A binder for this site has to cover a β-sheet face where nonpolar side chains lie among charged ones, burying the former without leaving the latter short of partners. The target was a DUF2190 family protein from Glutamicibacter, and the binder was a 63-residue helical minibinder. Every structure and every effect on binding described here came from computer prediction, not from measurement.

Target sequence: MANLATLPTRYPDDKPWFDLKDYLAPGLVPRFTGACAAQADGNTIKYAVRILIPAGFVPVSAGGGWVIMQDLPSELRVGAAIVGVAAYNIALTQVVADTAGRILIPTRTGQNPANETEIGFMLTGWRKG

Starting binder sequence: SSLVEQYIQNLIQQLDWMRQNPSPSYLRIMIRFFEDEYKRIPYPRVRRVIRRVLRVLRRLLRQ

Predicted structure:
């Protein structure tokens, strides 16, 4: 898969997208090029994330949940925590973006997937600032 | 029930946003995203909404 350090702004009217690949928890990979992205647009932040979880992945727990992303830069953080819904393989589960630069799955603590698993979600919230 | 409804409402909100602010690069990413989602999600109501979303996004990309 191609390395996307930044999403290109090839069109002058395109709102910039930021590649979030480097903020994925260790061991998680983007499902495809550009699959982990954020757009900041005025007071709004949007996340569009699709990742693969390898078989046997051991989740990091912090902030009350299973960490998907961490250390998001301040300009790409929410100003108040938001709760959304993620696809977790064929099921649905909650996903949270918190004010500390994490994106979490709060209901999936402690269990490694037996097989390669996909997570996908989109979240929209108010930017931190 | 609640998660399915929340997921559908999120899809509708995302579609509304993309109609207001169409960007070819973002539309291509979101089409790929929803095509993958459609392959995996088994809930018939969600699949119907995703198909509708994909139809609209593809139309927007052709404009």
């Amino acid at each position: 898969m191609a390395n996307l350090a930044t999403l290109p702004t090839r069109y002058p009217d395109d709102k910039p997208w930021f590649d979030l690949k480097d903020y994925l928890a260790p061991g998680l990979v983007p499902r495809f090029t550009g699959a982990c992205a954020a757009q900041a647009d005025g007071n709004t932040i949007k996340y569009a994330v699709r990742i693969l979880i390898p078989a046997g992945f051991v989740p990091v727990s912090a902030g009350g949940g299973w960490v998907i992303m961490q250390d998001l830069p301040s300009e790409l953080r929410v100003g108040a925590a938001i709760v959304g819904v993620a696809a977790y393989n064929i099921a649905l589960t909650q996903v949270v973006a918190d004010t500390a630069g994490r994106i979490l799955i709060p209901t999936r603590t402690g269990q490694n997937p037996a097989n390669e698993t996909e997570i996908g979600f989109m979240l929209t919230g108010w930017r931190k600032g | 029930s609640s998660l399915v409804e929340q997921y559908i409402q999120n899809l509708i909100q995302q579609l509304d946003w993309m109609r207001q602010n169409p960007s070819p690069s973002y539309l291509r990413i979101m089409i790929r995203f929803f095509e993958d989602e459609y392959k995996r999600i088994p809930y018939p109501r969600v699949r119907r909404v995703i198909r509708r979303v994909l139809r609209v996004l593809r139309r927007l990309l052709r404009q």

At the start, the binder's first helix lay against target V85, L92 and M122. Its second helix ran from target D14 and W17, across M122, to R50 and E118, and the loop after it touched target I90 and L92. Each mutant was made from the best design so far and compared with it. All changes were in the binder.

The first mutant, Q14->N + S23->E + P42->R, ranked about the same as the start. The shorter N14 still touched target M122 but lost the hydrogen bond to T124. E23 exchanged serine's hydrogen bond to target D14 for one to Q39, bringing its negative charge near that aspartate, and binder S25 also let go of D14. R42 lay against target I90, as the proline had. The changes were not kept.

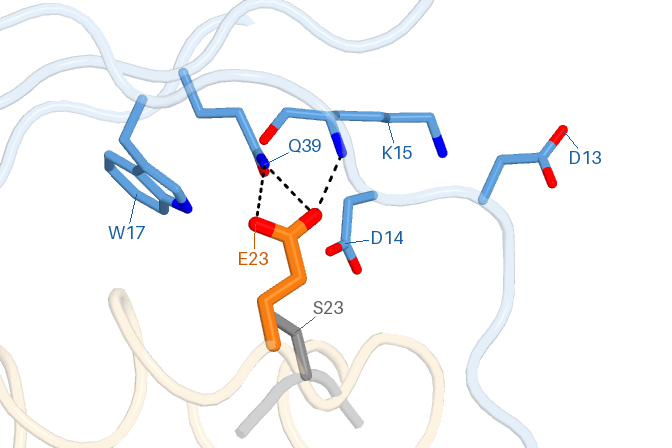
S23->E beside target D14, K15, W17 and Q39, with the old side chain in gray, the new one in orange and target residues in blue. Throughout, dashed lines are the polar contacts of just the one model drawn; the description keeps to bonds found in a majority of the models.

L3->M + R32->A + E37->D also left predicted affinity essentially unchanged. M3 added target T93 to the existing contact with L92. Meanwhile, A32 gave up arginine's packing against target F32, and D37 lost the salt bridge to target R50. Either these contacts mattered little or gains offset losses. The starting design remained the reference.

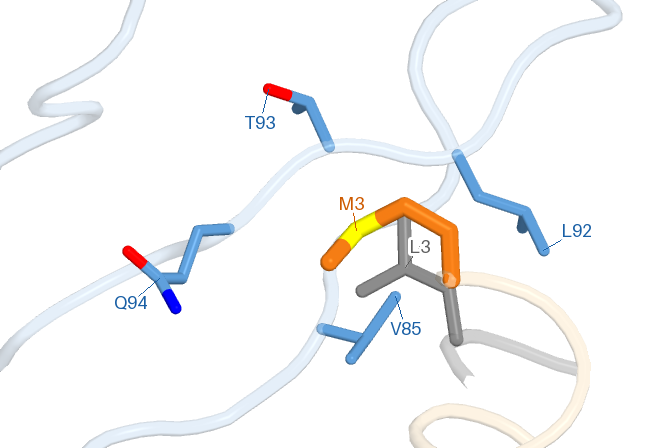
L3->M with target V85, L92, T93 and Q94.

L11->K + Y26->F + P42->I ranked lower. Originally, L11 had grazed target M122, Y26 had rested on target W17, and P42 on target I90. The mutant could not be placed reliably on the target, so there were no new contacts to read. Putting a charge at a nonpolar position near M122 may have hurt, but lysine was not tested alone.

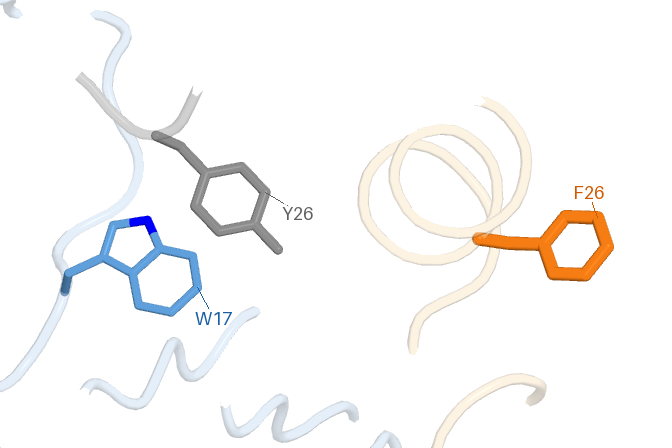
Y26->F near target W17, with the mutant overlaid on the earlier design's pose.

With D36->I, predicted affinity was much higher. Aspartate had leaned on target R50 without forming a salt bridge, whereas isoleucine packed against R31 and F32 as well as R50. Arginine has a hydrocarbon stem beneath its charged tip, and such stems, together with a phenyl ring, probably offered a surface better suited to a nonpolar side chain. Elsewhere, binder W17 gained a hydrogen bond to target Q39, while binder R40 lost one to the backbone of target N89. This mutant became the best design so far.

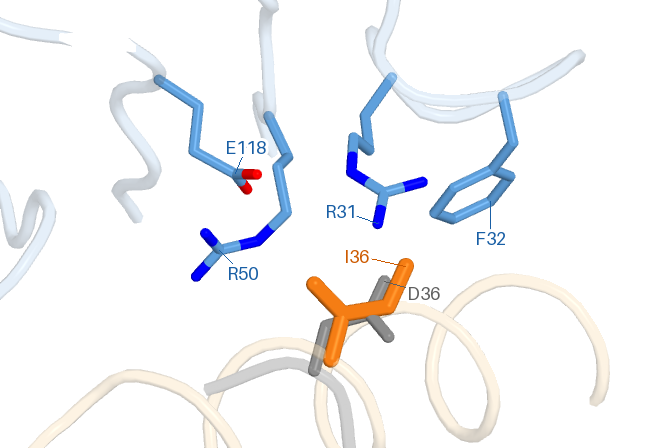
D36->I among target R31, F32, R50 and E118.

V4->I + Q6->P + E37->D ranked much higher again, and all three changes were carried forward. I4 and P6 only brushed target L92 and V85, where their predecessors had packed, and D37 this time held the salt bridge to target R50. The binder shifted as a whole: its L3 reached target T93, its W17 reached T124 and its Y26 reached K46, while its L11 and Q14 came away from M122. Proline restricts the backbone and may have helped reseat the first helix, but the local contacts did not explain the gain.

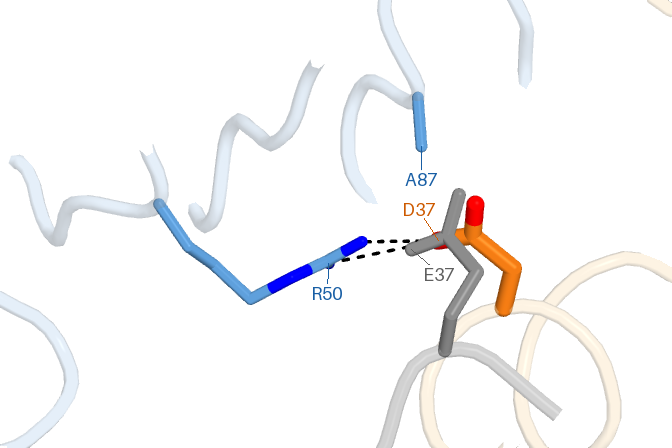
E37->D with target R50 and A87.

Predicted affinity was far lower for S23->A + R62->K + Q63->N. Positions 62 and 63 had no lasting contact with the target before or after. Alanine at 23, lacking a hydroxyl, lost the hydrogen bond to target D14. Along the second helix, binder S25 lost its bond to target W17, Y26 left M122 and F33 left F121. The serine was thus the likeliest source of the drop, though it was not isolated.

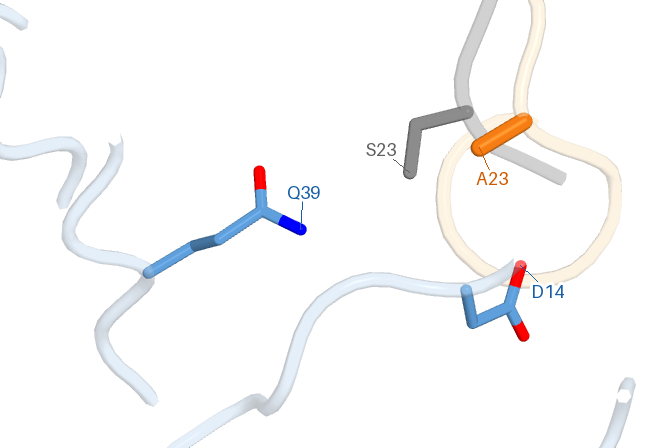
S23->A near target D14 and Q39.

S23->E on its own ranked far lower too. Glutamate made a salt bridge to target K15 and a hydrogen bond to Q39, but the bond to D14 disappeared, as did the same S25, Y26 and F33 contacts lost in the alanine mutant. In this setting, serine seemed to help position the second helix, and a new salt bridge did not make up for removing it.

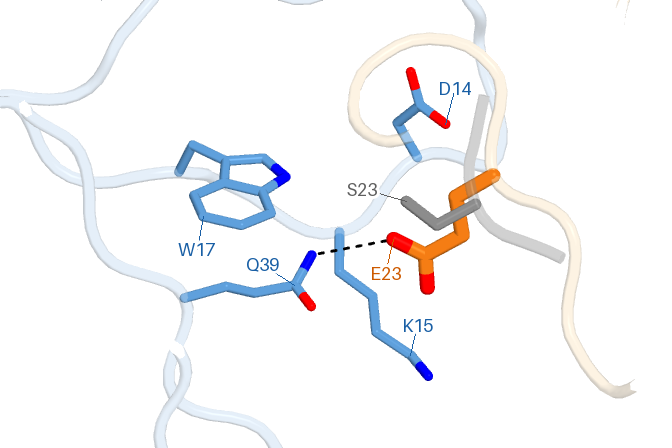
S23->E with target D14, K15, W17 and Q39.

S23->D + S25->Q + I36->E lowered predicted affinity. D23 bonded to target Q39 in place of D14, and Q25 packed against target W17 without the serine's hydrogen bonds to D14 and W17. E36 still touched target R50 but put a negative charge close to E118. Both the lost bonds and the repulsion were plausible costs.

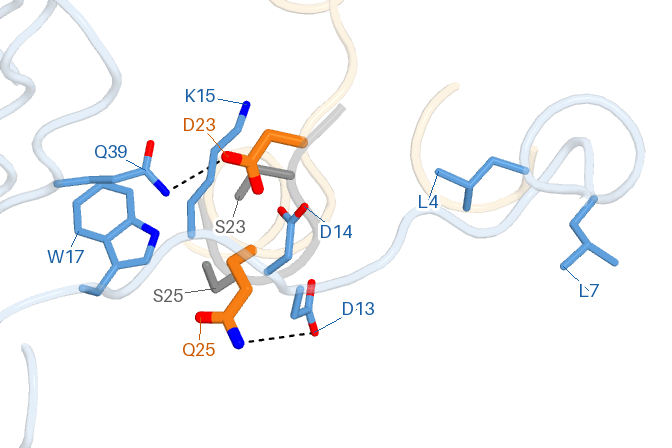
S25->Q and S23->D near target D14, K15, W17 and Q39.

P24->A + F33->L + I36->F ranked far below the best design so far. Alanine kept little of proline's contact with target Y11 and D14. L33 retained target A48, R50 and M122 but no longer reached F32, V49 or F121, as the broad aromatic ring had. F36 touched target R31 and F32 in addition to R50, yet the mutant still suffered, perhaps because packing had thinned at the other two positions.

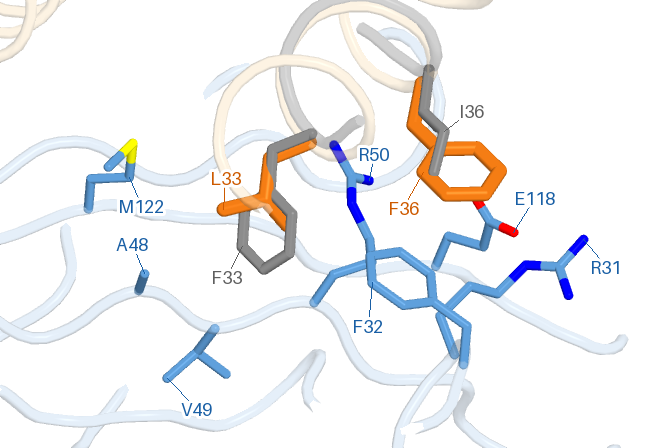
F33->L and I36->F with target R31, F32, A48, V49, R50, E118 and M122.

For Q14->T + F34->E + R40->N, predicted affinity fell sharply. No dependable binding arrangement emerged, so only the old contacts offered clues. Q14 had hydrogen-bonded to target T124, F34 had covered M122, and R40 had bonded to N89 and formed a salt bridge with E118. Shortening two polar side chains and placing an acid against methionine could each have contributed.

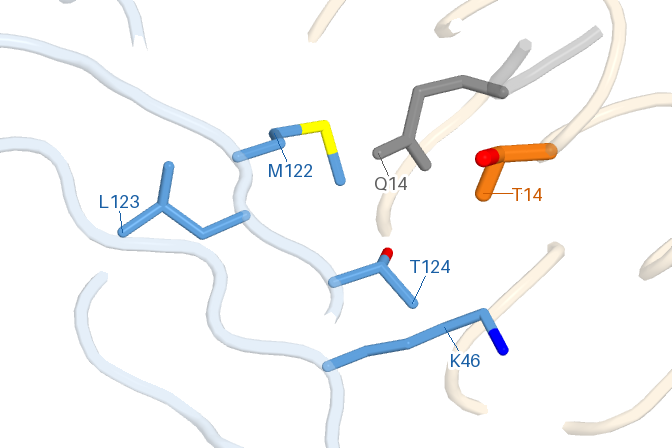
Q14->T near target K46, M122, L123 and T124, with the mutant overlaid on the earlier design's pose.

Q14->N alone ranked lower. Asparagine carries the same amide on a side chain one carbon shorter, and it settled against target M122 instead of bonding to T124. Reach appeared to matter here, although the same change had passed without a net penalty in the first mutant, with different companions and a different parent.

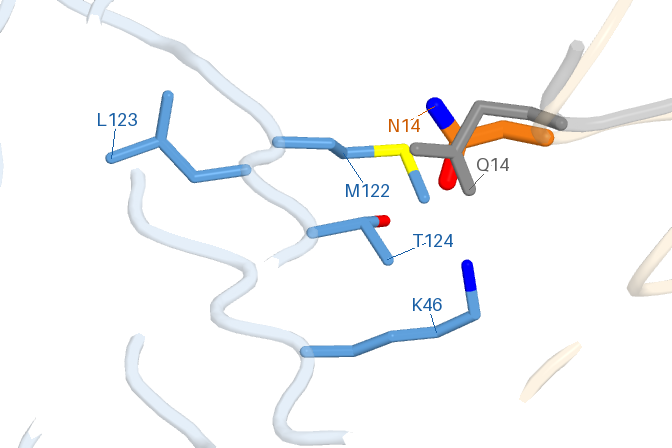
Q14->N with target K46, M122, L123 and T124.

P42->R made no appreciable difference to predicted affinity. Arginine kept the packing on target I90 and added a hydrogen bond between the two backbones, plausibly using the NH that proline lacks. Binder Y43 also gained contact with target A91. These additions brought no evident benefit, and proline stayed.

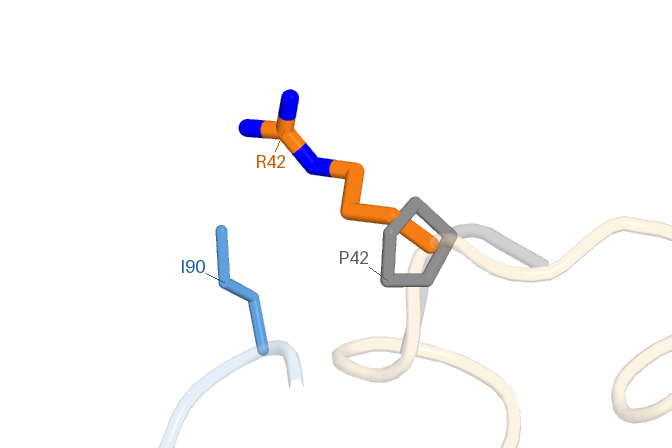
P42->R beside target I90.

The reversion I4->V ranked level with the best design so far. Both side chains only skimmed target L92. Isoleucine was retained, but the result suggested that the earlier gain from V4->I + Q6->P + E37->D owed little to position 4.

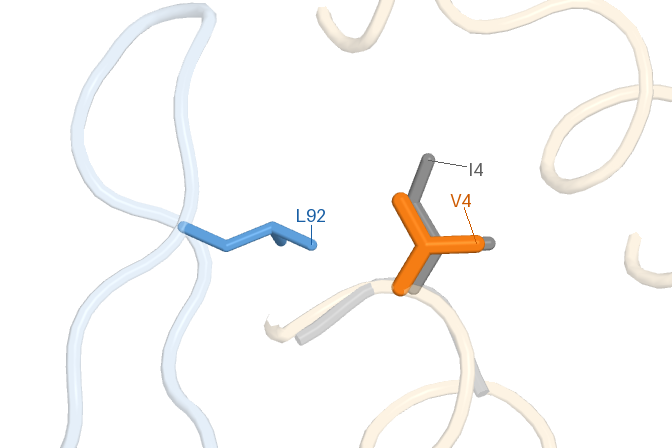
I4->V beside target L92.

Y26->I + R28->Y + R32->M gave lower predicted affinity. I26 kept target W17 and K46 and touched Q39, but lost M122, and binder S25 lost its bond to target W17. Y28 found a new contact with target R10, while M32 lay on target F32 as arginine had. A ring at 26 may span the gap between target W17 and M122 better than a short branched side chain.

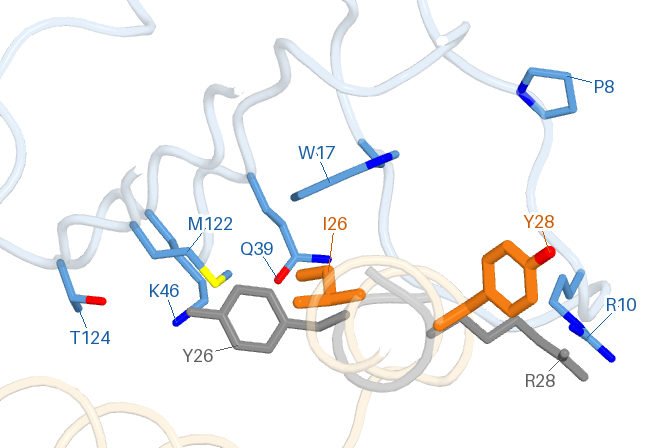
Y26->I and R28->Y with target R10, W17, Q39, K46 and M122.

L3->I + I29->L + L60->D ranked much lower. The interface contacts did not account for this: I3 still met target V85, L92 and T93, L29 still met target W17, and position 60 stayed clear of the target. Aspartate is a poor substitute for leucine within a helix, so the binder's own fold may have been disturbed.

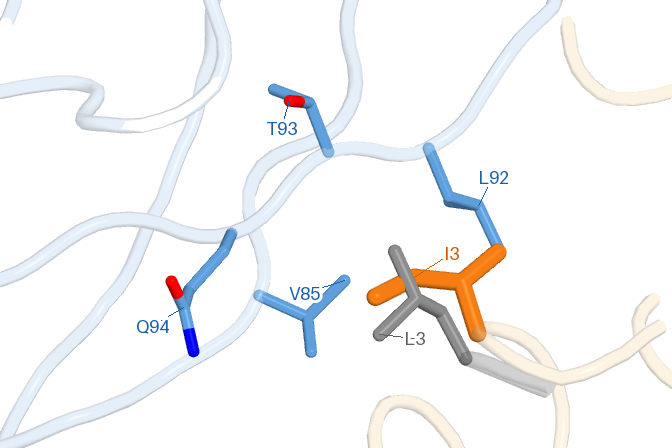
L3->I with target V85, L92, T93 and Q94.

With S23->E + Y26->F + P42->R, predicted affinity was higher, and the changes were kept. The binder shifted again. E23 now lay against target D14 and hydrogen-bonded to W17 and Q39. F26, without tyrosine's hydroxyl, traded target K46 for A48 while keeping W17 and M122. R42 again bonded to the backbone of target I90. Binder Q14 gained a hydrogen bond to target K46 and packing on M122, though some contacts, including that of binder F33 with target F121, were lost. Alone, S23->E had ranked far lower and P42->R had been neutral, so the effects seemed interdependent. Perhaps phenylalanine allowed a seating that suited glutamate, but Y26->F was never tested by itself.

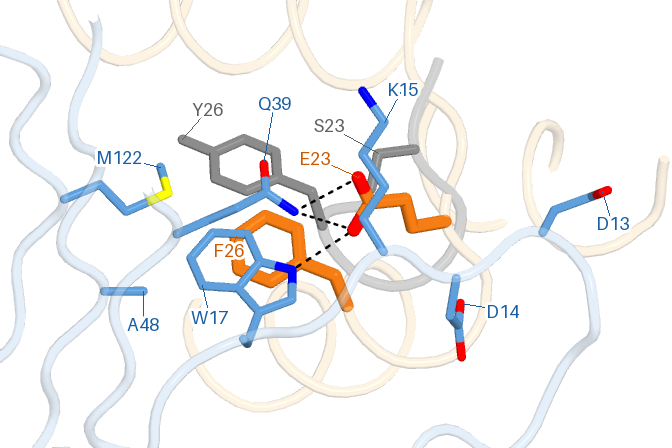
Y26->F and S23->E with target D14, W17, Q39, A48 and M122.

This last mutant was the best design overall. It carried V4->I + Q6->P + S23->E + Y26->F + D36->I + E37->D + P42->R and ranked far above the start, with a confidently predicted interface.

Final binder sequence: SSLIEPYIQNLIQQLDWMRQNPEPSFLRIMIRFFEIDYKRIRYPRVRRVIRRVLRVLRRLLRQ

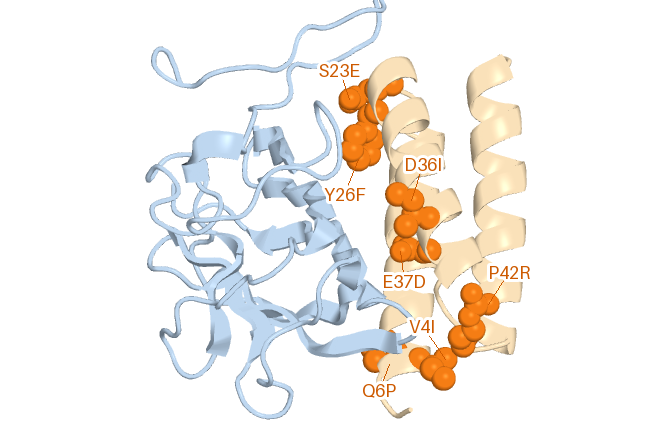
The final complex, with the target in pale blue, the binder in pale orange and side chains that differ from the start as orange spheres.

For this target, the predictions favored a nonpolar second helix with well-placed polar groups at its edges. The clearest preference was for isoleucine over aspartate at binder position 36, against target R31 and R50. The best design also had aromatic rings at 26 and 33, covering target W17, M122, A48 and F32, and nonpolar L3 and Y7 over target V85 and L92. At the edges, the predictions favored a glutamine at 14 long enough to reach target T124. They were also consistent with keeping S25 for target D14, an acid at 37 for target R50, and R40 for target N89 and E118. Position 23 depended on context, with serine preferred beside Y26 and glutamate succeeding together with F26 and R42, while positions 4 and 42 tolerated the single swaps tried. On the weaker evidence of combined changes, the predictions argued against an acid at 36 near target E118, charges at 11 or 34 near target M122, smaller side chains at 26 or 33, and an aspartate in place of the binder's L60.